The target is a MYND-type domain-containing protein from Agaricomycetidae.

Target sequence: MGKITDAEEQLKKAVSVRMENGPAYDAAVSVENLGQVHEVKGDLEEARRVRLSHPADIMVCGNYDCPGETFDRSQLLACSGCQSAFYCGRACQVKDWRARHKTFCKKRT

Starting minibinder sequence: MKELSPEERKEFKEKRERKRELRRELTMLRLMRAALEDRLEEKKEELKKSGKGDKEEIEKIIEKLEKLMKEYSEKIEEVKEKLKQ

Predicted complex (target, then binder):
């Protein structure tokens, strides 16, 4: 009884969960990309504002090669110099420092 | 045009969604490259005005910016190729 209906309901639930998670991740990536554009332009205060602007506080690590996907704001460490770039851990912070952020970081005054 | 099966309609939607994602990525990569170009020009102007002690530091920044510009240009070409598929 209901064998086909049960399978369809489980597939619909799986699709619904994926769609709800998918847009949030894509939005967080877009926000981080825009933050990096402002960082490169030298607008570190705007980079910080943009990176913190996601309404659900769902963020991605600033290191491009980070193995994680999404993080709460409380899980991320800010660069102590500029307070405008955010990382899931020191390993990712060091990688991004060497690859990119050192060039653009300005001490917050 | 012939009616599409549910599977064919799903494939069309997924392909269009993928292309929208690629176009969005391309837009952001081009914005990043433009920002890097502006920063590079700014640093080249600083180099012209710099004193002796500052020139090496500014030249290292220019070199890094040029490397990043190359990396973003390569990423842009990769996305453009994916959009052709």
């Amino acid at each position: 009884m209901g064998k086909i209906t049960d399978a369809e309901e489980q597939l619909k639930k799986a699709v619904s969960v994926r769609m709800e998670n998918g847009p949030a991740y894509d939005a967080a990536v877009s926000v981080e990309n825009l933050g990096q554009v402002h960082e490169v332009k030298g607008d570190l205060e705007e980079a910080r504002r943009v990176r913190l602007s996601h309404p659900a506080d769902i963020m991605v690590c600033g290191n491009y090669d980070c193995p994680g996907e999404t993080f709460d704001r409380s899980q991320l460490l800010a660069c102590s110099g500029c307070q405008s770039a955010f990382y899931c851990g020191r390993a990712c912070q060091v990688k991004d420092w060497r690859a990119r952020h050192k060039t653009f970081c300005k001490k917050r005054t | 045009m012939k009616e599409l099966s549910p599977e064919e309609r799903k494939e069309f939607k997924e392909k269009r969604e993928r292309k929208r994602e690629l176009r969005r990525e391309l837009t952001m990569l081009r914005l990043m490259r433009a920002a890097l170009e502006d920063r590079l020009e700014e640093k080249k102007e600083e180099l012209k005005k710099s004193g002796k002690g500052d020139k090496e530091e500014i030249e290292k920044i220019i070199e890094k910016l040029e490397k990043l510009m190359k990396e973003y240009s390569e990423k842009i070409e990769e996305v453009k190729e994916k959009l052709k598929q």

All structures and effects on binding described here are computed, and none has been measured.

The first design introduces Arg24→Gln + Leu36→Val into helix 1 of the starting binder, which serves as the reference until a design outscores it. Arg24 has no steady partner, while Leu36 rests against the target's Val40 and Phe104. The pair scores far below the reference and is dropped. No reliable bound arrangement emerges. The shorter, β-branched valine may fit the hydrophobic patch poorly, but its effect cannot be separated from that of the glutamine.

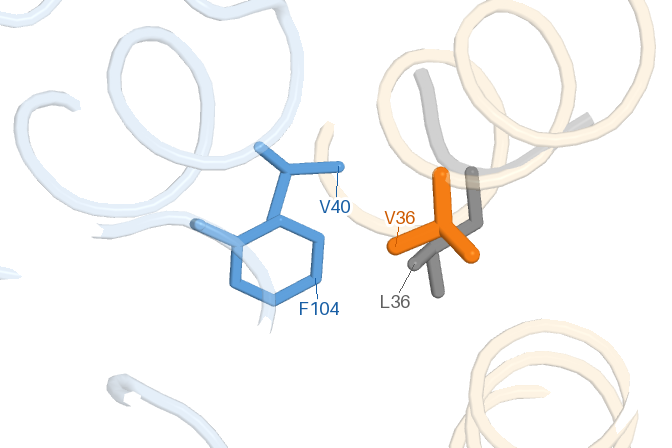
Leu36→Val is overlaid on the earlier pose, with the old side chain in gray, the new in orange and target Val40 and Phe104 in blue. Only one of the repeated predictions is pictured each time, with dashes for its possible hydrogen bonds; only those that persist from model to model count as bonds in the text.

Glu21→Ile replaces a helix 1 carboxylate that lies near the target's similarly charged Asp26. This design scores below the reference. Ile21 finds no lasting contact, and the contacts do not explain why removing an apparent repulsion is unfavorable. The glutamate may help stabilize the binder's own highly charged helix.

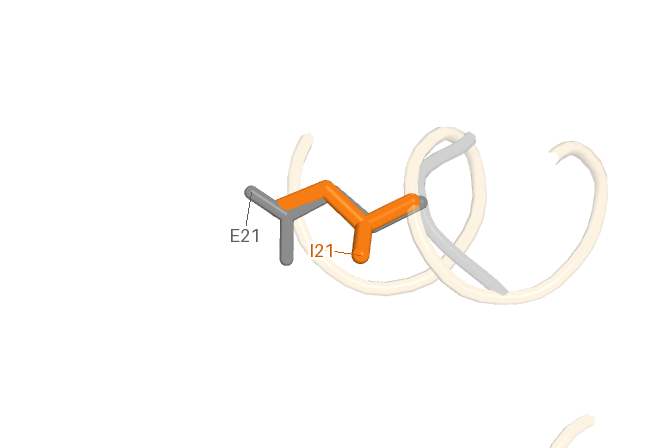
Glu21→Ile is shown with no target residue near enough to draw.

Met32→Trp + Leu36→Met alters consecutive turns of helix 1. Met32 lies against target Gln36, Val37 and Val40, and Leu36 against Val40 and Phe104. The result scores far below the reference, and the binder cannot be placed with confidence. Both replacements are hydrophobic, which suggests that shape also matters: a rigid indole may not fit where flexible methionine does. Either mutation could be responsible, however.

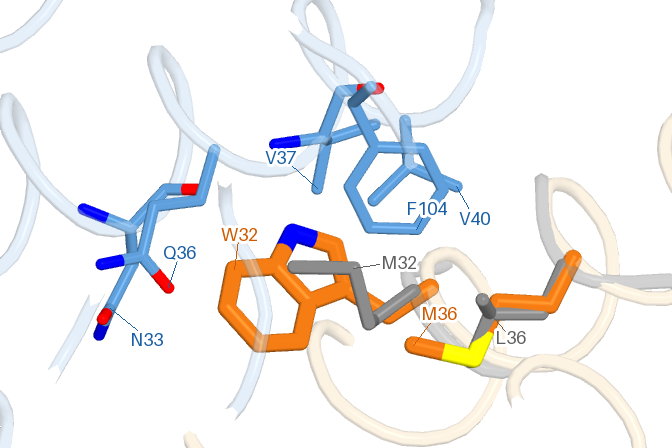
Met32→Trp + Leu36→Met is overlaid on the earlier pose beside target Asn33, Gln36, Val37, Val40 and Phe104.

Arg24→His + Leu68→Val changes the unpartnered arginine and a helix 2 leucine that touches target Phe104. Together they score below the reference. His24 lies against target Arg18 and hydrogen-bonds to it, while Val68 meets target Arg100. The binder shifts, gaining contacts with target Tyr64 and Leu11, but its Met32 and Ala35 leave target Val40 and its Lys64 loses a hydrogen bond to the target backbone. Shortening residue 68 plausibly lets the helices settle into a less favorable position.

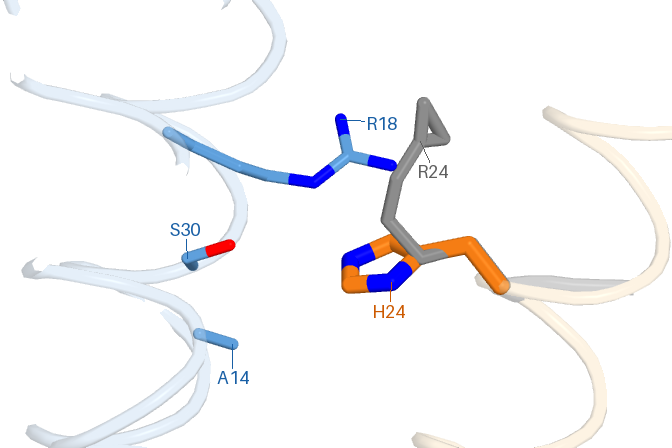
Arg24→His appears with target Ala14, Arg18 and Ser30.

In Ala35→Ile + Leu68→Tyr, one side chain grows on each helix. Ala35 originally touches target Val40, and Leu68 touches target Phe104. The design scores far below the reference. With no dependable model of the complex, new contacts cannot be assigned. Crowding at either site is a reasonable guess, as is the cost of burying a tyrosine hydroxyl.

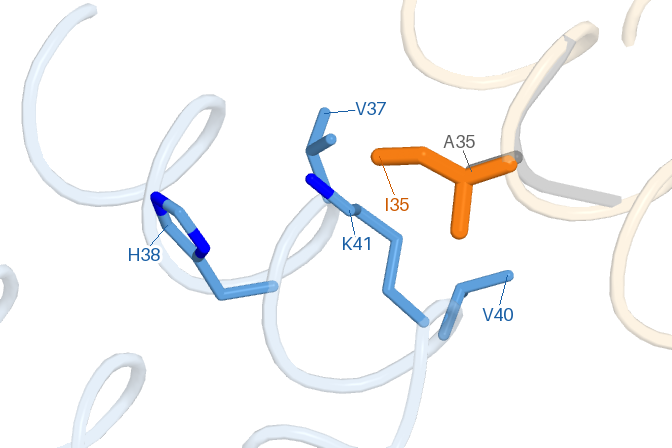
Ala35→Ile is overlaid on the earlier pose near target Val37, His38, Val40 and Lys41.

Met32→Val shortens the side chain that spans target Gln36, Val37 and Val40. On its own, this mutation scores far below the reference and leaves the binder's placement uncertain. Valine branches close to the backbone and is less comfortable in a helix than methionine. It probably lacks the reach to cover three residues on adjacent turns of the target helix.

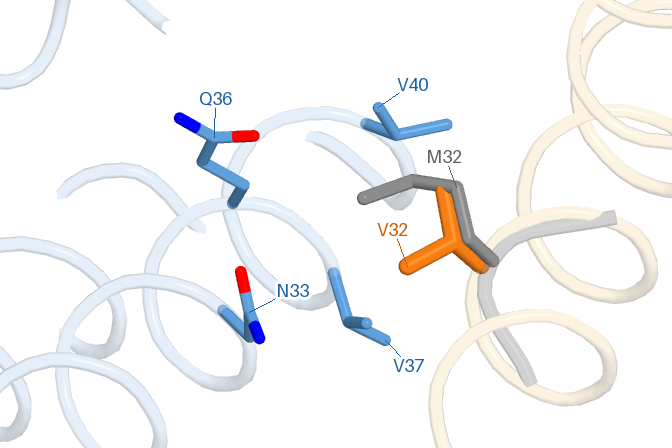
Met32→Val is overlaid on the earlier pose facing target Asn33, Gln36, Val37 and Val40.

Lys64→Glu reverses a charge on helix 2, where the lysine leans on target Thr103 and hydrogen-bonds to the backbone of target Arg98. The reversal scores below the reference. Glu64 forms a salt bridge with target Lys102, and binder Lys75 gains contact with target Tyr64. A carboxylate cannot donate the lysine's hydrogen bond, and the new ion pair apparently does not repay the lost interactions.

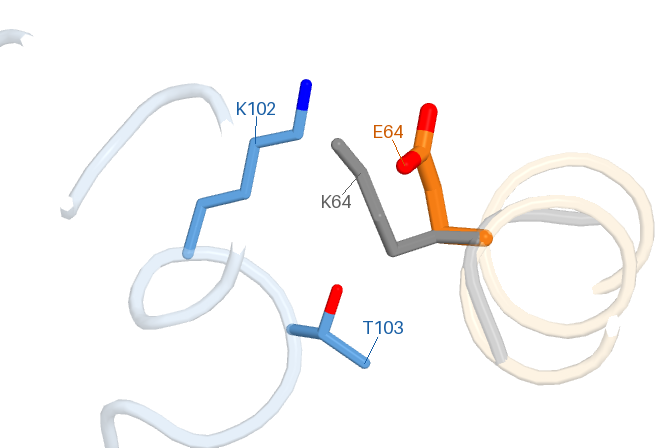
Lys64→Glu is drawn with target Lys102 and Thr103.

Arg24→His is next made alone, at the helix 1 position where arginine has no stable target contact. It scores above the reference and is carried forward as the new one. His24 settles against target Ala14 and Arg18 and hydrogen-bonds to Ser30, while binder Met28 gains contact with target Leu11. A compact, mostly neutral ring probably suits the neighborhood of Arg18 better than another long cation. The result also points to Leu68→Val as the liability in the earlier pairing.

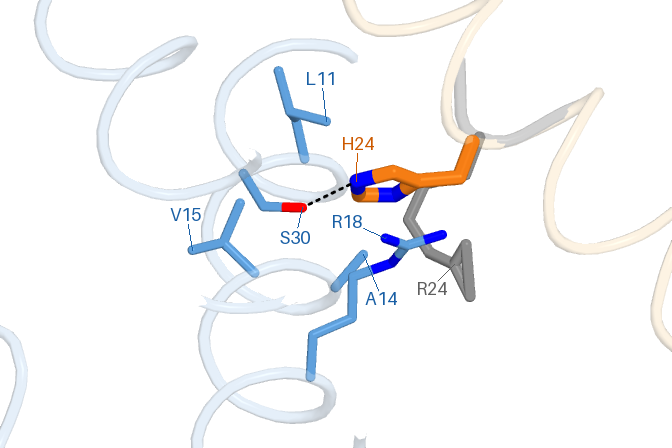
Arg24→His is shown among target Leu11, Ala14, Val15, Arg18 and Ser30.

Ile61→Phe enlarges a helix 2 residue that only grazes target Thr103. The design scores below the His24 reference. Phe61 makes fuller contact with Thr103, but on helix 1 the hydrogen bond from His24 to target Ser30 disappears, as does the contact between Met28 and target Leu11. These distant losses seem to outweigh the local gain, even though binder Glu21 also moves clear of target Asp26.

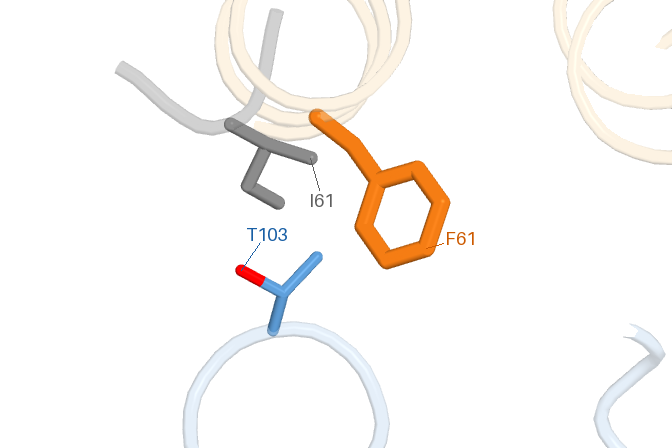
Ile61→Phe appears beside target Thr103.

Lys67→Glu + Tyr72→Trp changes two peripheral residues of helix 2. Lys67 has no persistent partner, and Tyr72 just brushes target Gln36. This combination scores above the reference and replaces it, so both mutations join His24. Neither new side chain contacts the target steadily, and binder Leu36 loses its contact with target Phe104, leaving the gain unexplained by contacts. An effect on the binder's own charge balance or helix packing is possible, but neither mutation can be credited individually.

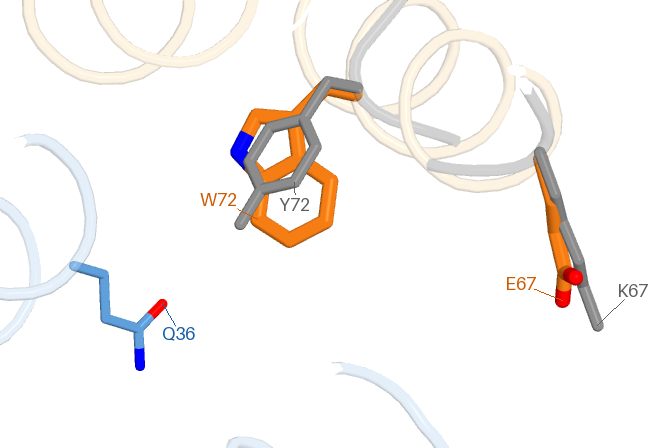
Lys67→Glu + Tyr72→Trp is shown with target Gln36.

Leu36→Gly + Leu68→Phe removes bulk from helix 1 and adds it to helix 2. In the current reference, Leu36 touches target Val40, and Leu68 touches target Arg100 and Phe104. The exchange scores below that reference. Phe68 keeps both partners and adds Thr103, whereas Gly36 scarcely reaches Val40. Among other rearrangements, binder Trp72 gains contact with Val40, Met32 loses it, and His24 gives up a hydrogen bond that it makes to target Arg18 in the reference. Glycine may leave a gap and loosen the helix, though the larger ring could also disturb the fit.

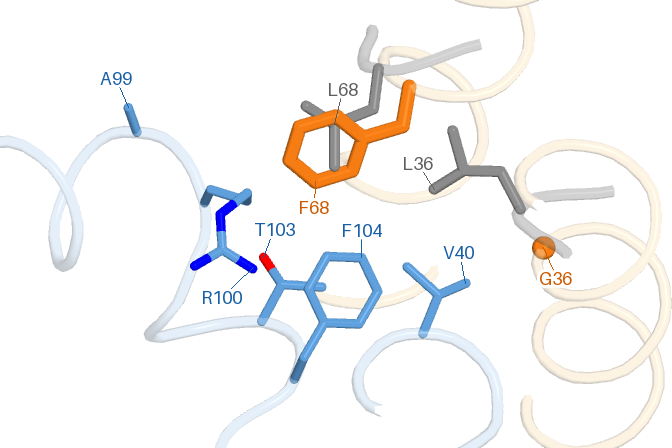
Leu36→Gly + Leu68→Phe is drawn with target Val40, Ala99, Arg100, Thr103 and Phe104.

Met32→Val is now applied to the updated reference, whose methionine still covers target Gln36, Val37 and Val40. Again it scores far below. This time the contacts can be read: Val32 only skims target Asn33 and Val37, while binder Leu31 loses target Glu8 and binder Arg39 loses target Phe104. This supports the inference that methionine's length matters both locally and for seating its neighbors.

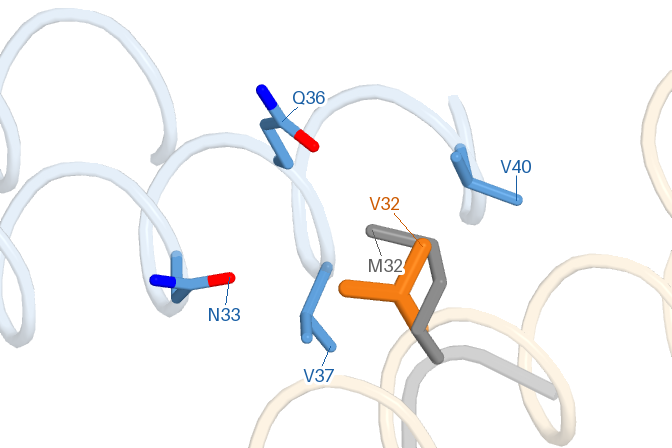
Met32→Val is shown opposite target Asn33, Gln36, Val37 and Val40.

Ile61→Phe + Lys75→Arg modifies two helix 2 residues in marginal contact with target Thr103 and Tyr64, respectively. The design scores about level with the reference, which is retained. Phe61 lies against target Thr103 and Phe104, and Arg75 against Tyr64. Helix 1 gains contacts with target Leu34 and Lys41, but its His24 loses the hydrogen bond to Arg18, its Met28 leaves Ser30 and its Ala35 leaves Val40. Gains and losses appear to cancel.

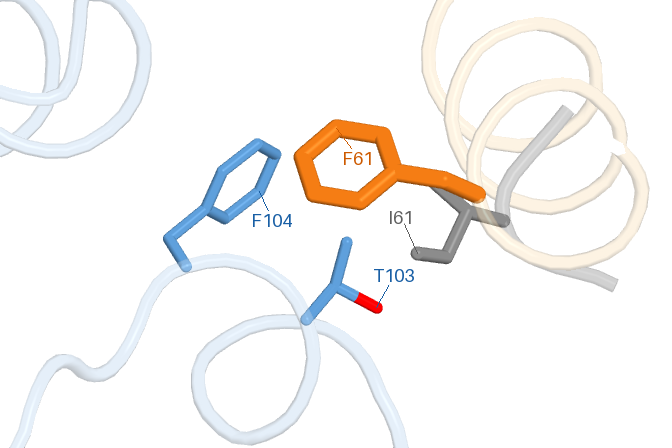
Ile61→Phe appears with target Thr103 and Phe104.

Met32→Val + Lys75→Arg changes the methionine lying across target Gln36, Val37 and Val40, along with the lysine at the edge of target Tyr64. The pair scores far below the reference. Arg75 again engages Tyr64, but Val32 hardly reaches target Asn33 and Val37. Binder Leu31 trades target Glu8 and Val37 for Ala7, and binder Arg39 loses Phe104. An added peripheral contact seems unable to make up for poor packing at the center.

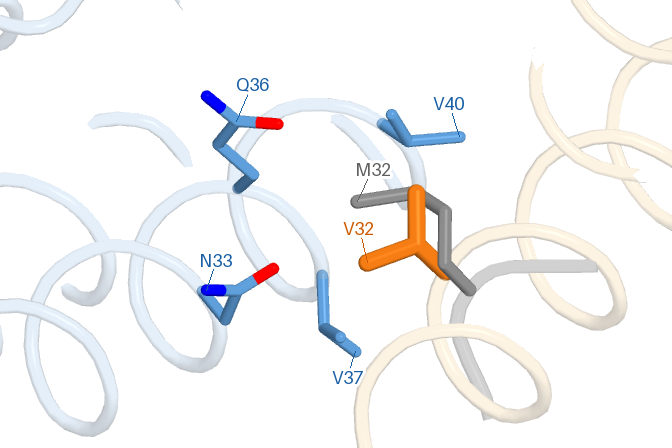
Met32→Val is drawn beside target Asn33, Gln36, Val37 and Val40.

Ile61→Phe + Lys64→Ser alters two binder residues near target Thr103. Ile61 touches it lightly, while Lys64 rests on it and, in this reference, hydrogen-bonds to the backbone of target Ala99. The resulting design scores below the reference. Phe61 contacts Thr103 and Phe104, but Ser64 lacks the hydrogen bond and only grazes Thr103. The binder shifts, bringing its Glu25 and Leu29 onto target Tyr64 and taking Leu31 off target Glu8 and Val37. Serine is probably too short to stand in for lysine, although the phenylalanine may share the blame.

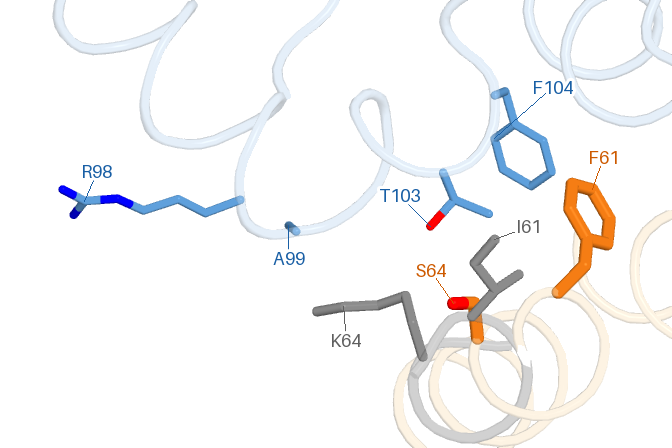
Ile61→Phe + Lys64→Ser is shown with target Arg98, Ala99, Thr103 and Phe104.

Asp38→Gly removes a helix 1 side chain in faint contact with target Ile4. It scores roughly the same as the reference and is not adopted. Gly38 has no steady partner, suggesting that the aspartate's glancing contact contributes little.

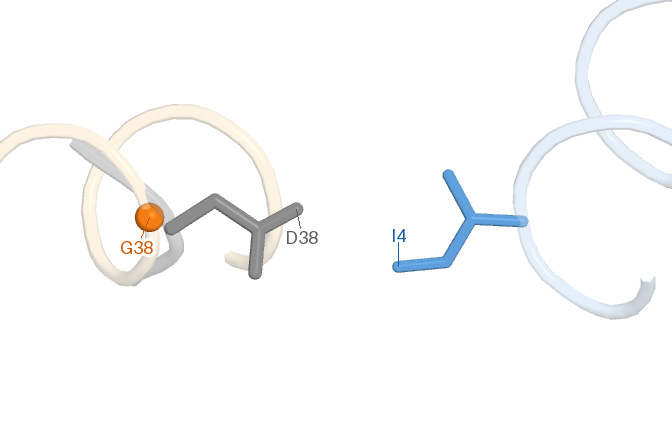
Asp38→Gly appears near target Ile4.

The best design overall carries Arg24→His + Lys67→Glu + Tyr72→Trp. It scores far above the starting binder, and its interface is predicted with confidence.

Final sequence: MKELSPEERKEFKEKRERKRELRHELTMLRLMRAALEDRLEEKKEELKKSGKGDKEEIEKIIEKLEELMKEWSEKIEEVKEKLKQ

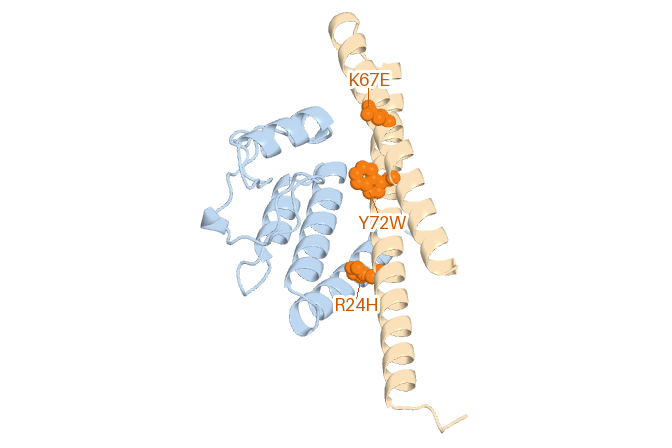
The final complex shows the target in pale blue and the binder in pale orange, with His24, Glu67 and Trp72 as orange spheres.

The predictions favor a binder that covers the target's Val37, Val40 and Phe104 with closely fitted hydrophobic side chains. The clearest requirement is a long, flexible residue at binder position 32, met here by methionine. Around it, Leu31, Ala35 and Leu36 cover the two valines, Leu65 and Leu68 meet Phe104, and Arg39 touches Phe104 while hydrogen-bonding to the Val40 backbone. Two polar anchors are favored on either side. A compact histidine at position 24 hydrogen-bonds to target Arg18 and Ser30, with binder Met28 against target Leu11 nearby, and a long donor, lysine, at position 64 reaches the target backbone around Arg98 and Ala99. Glu67 and Trp72 are favored as a pair, without a steady contact to account for it.

The predictions disfavor valine at binder position 32 most consistently, and also glutamate at 64 and isoleucine in place of Glu21. Every design that changes residue 35, 36 or 68 scores lower, although each carries two mutations. Phenylalanine at 61 adds local contact without improving any design, so a new contact on this target is best weighed against those it displaces elsewhere.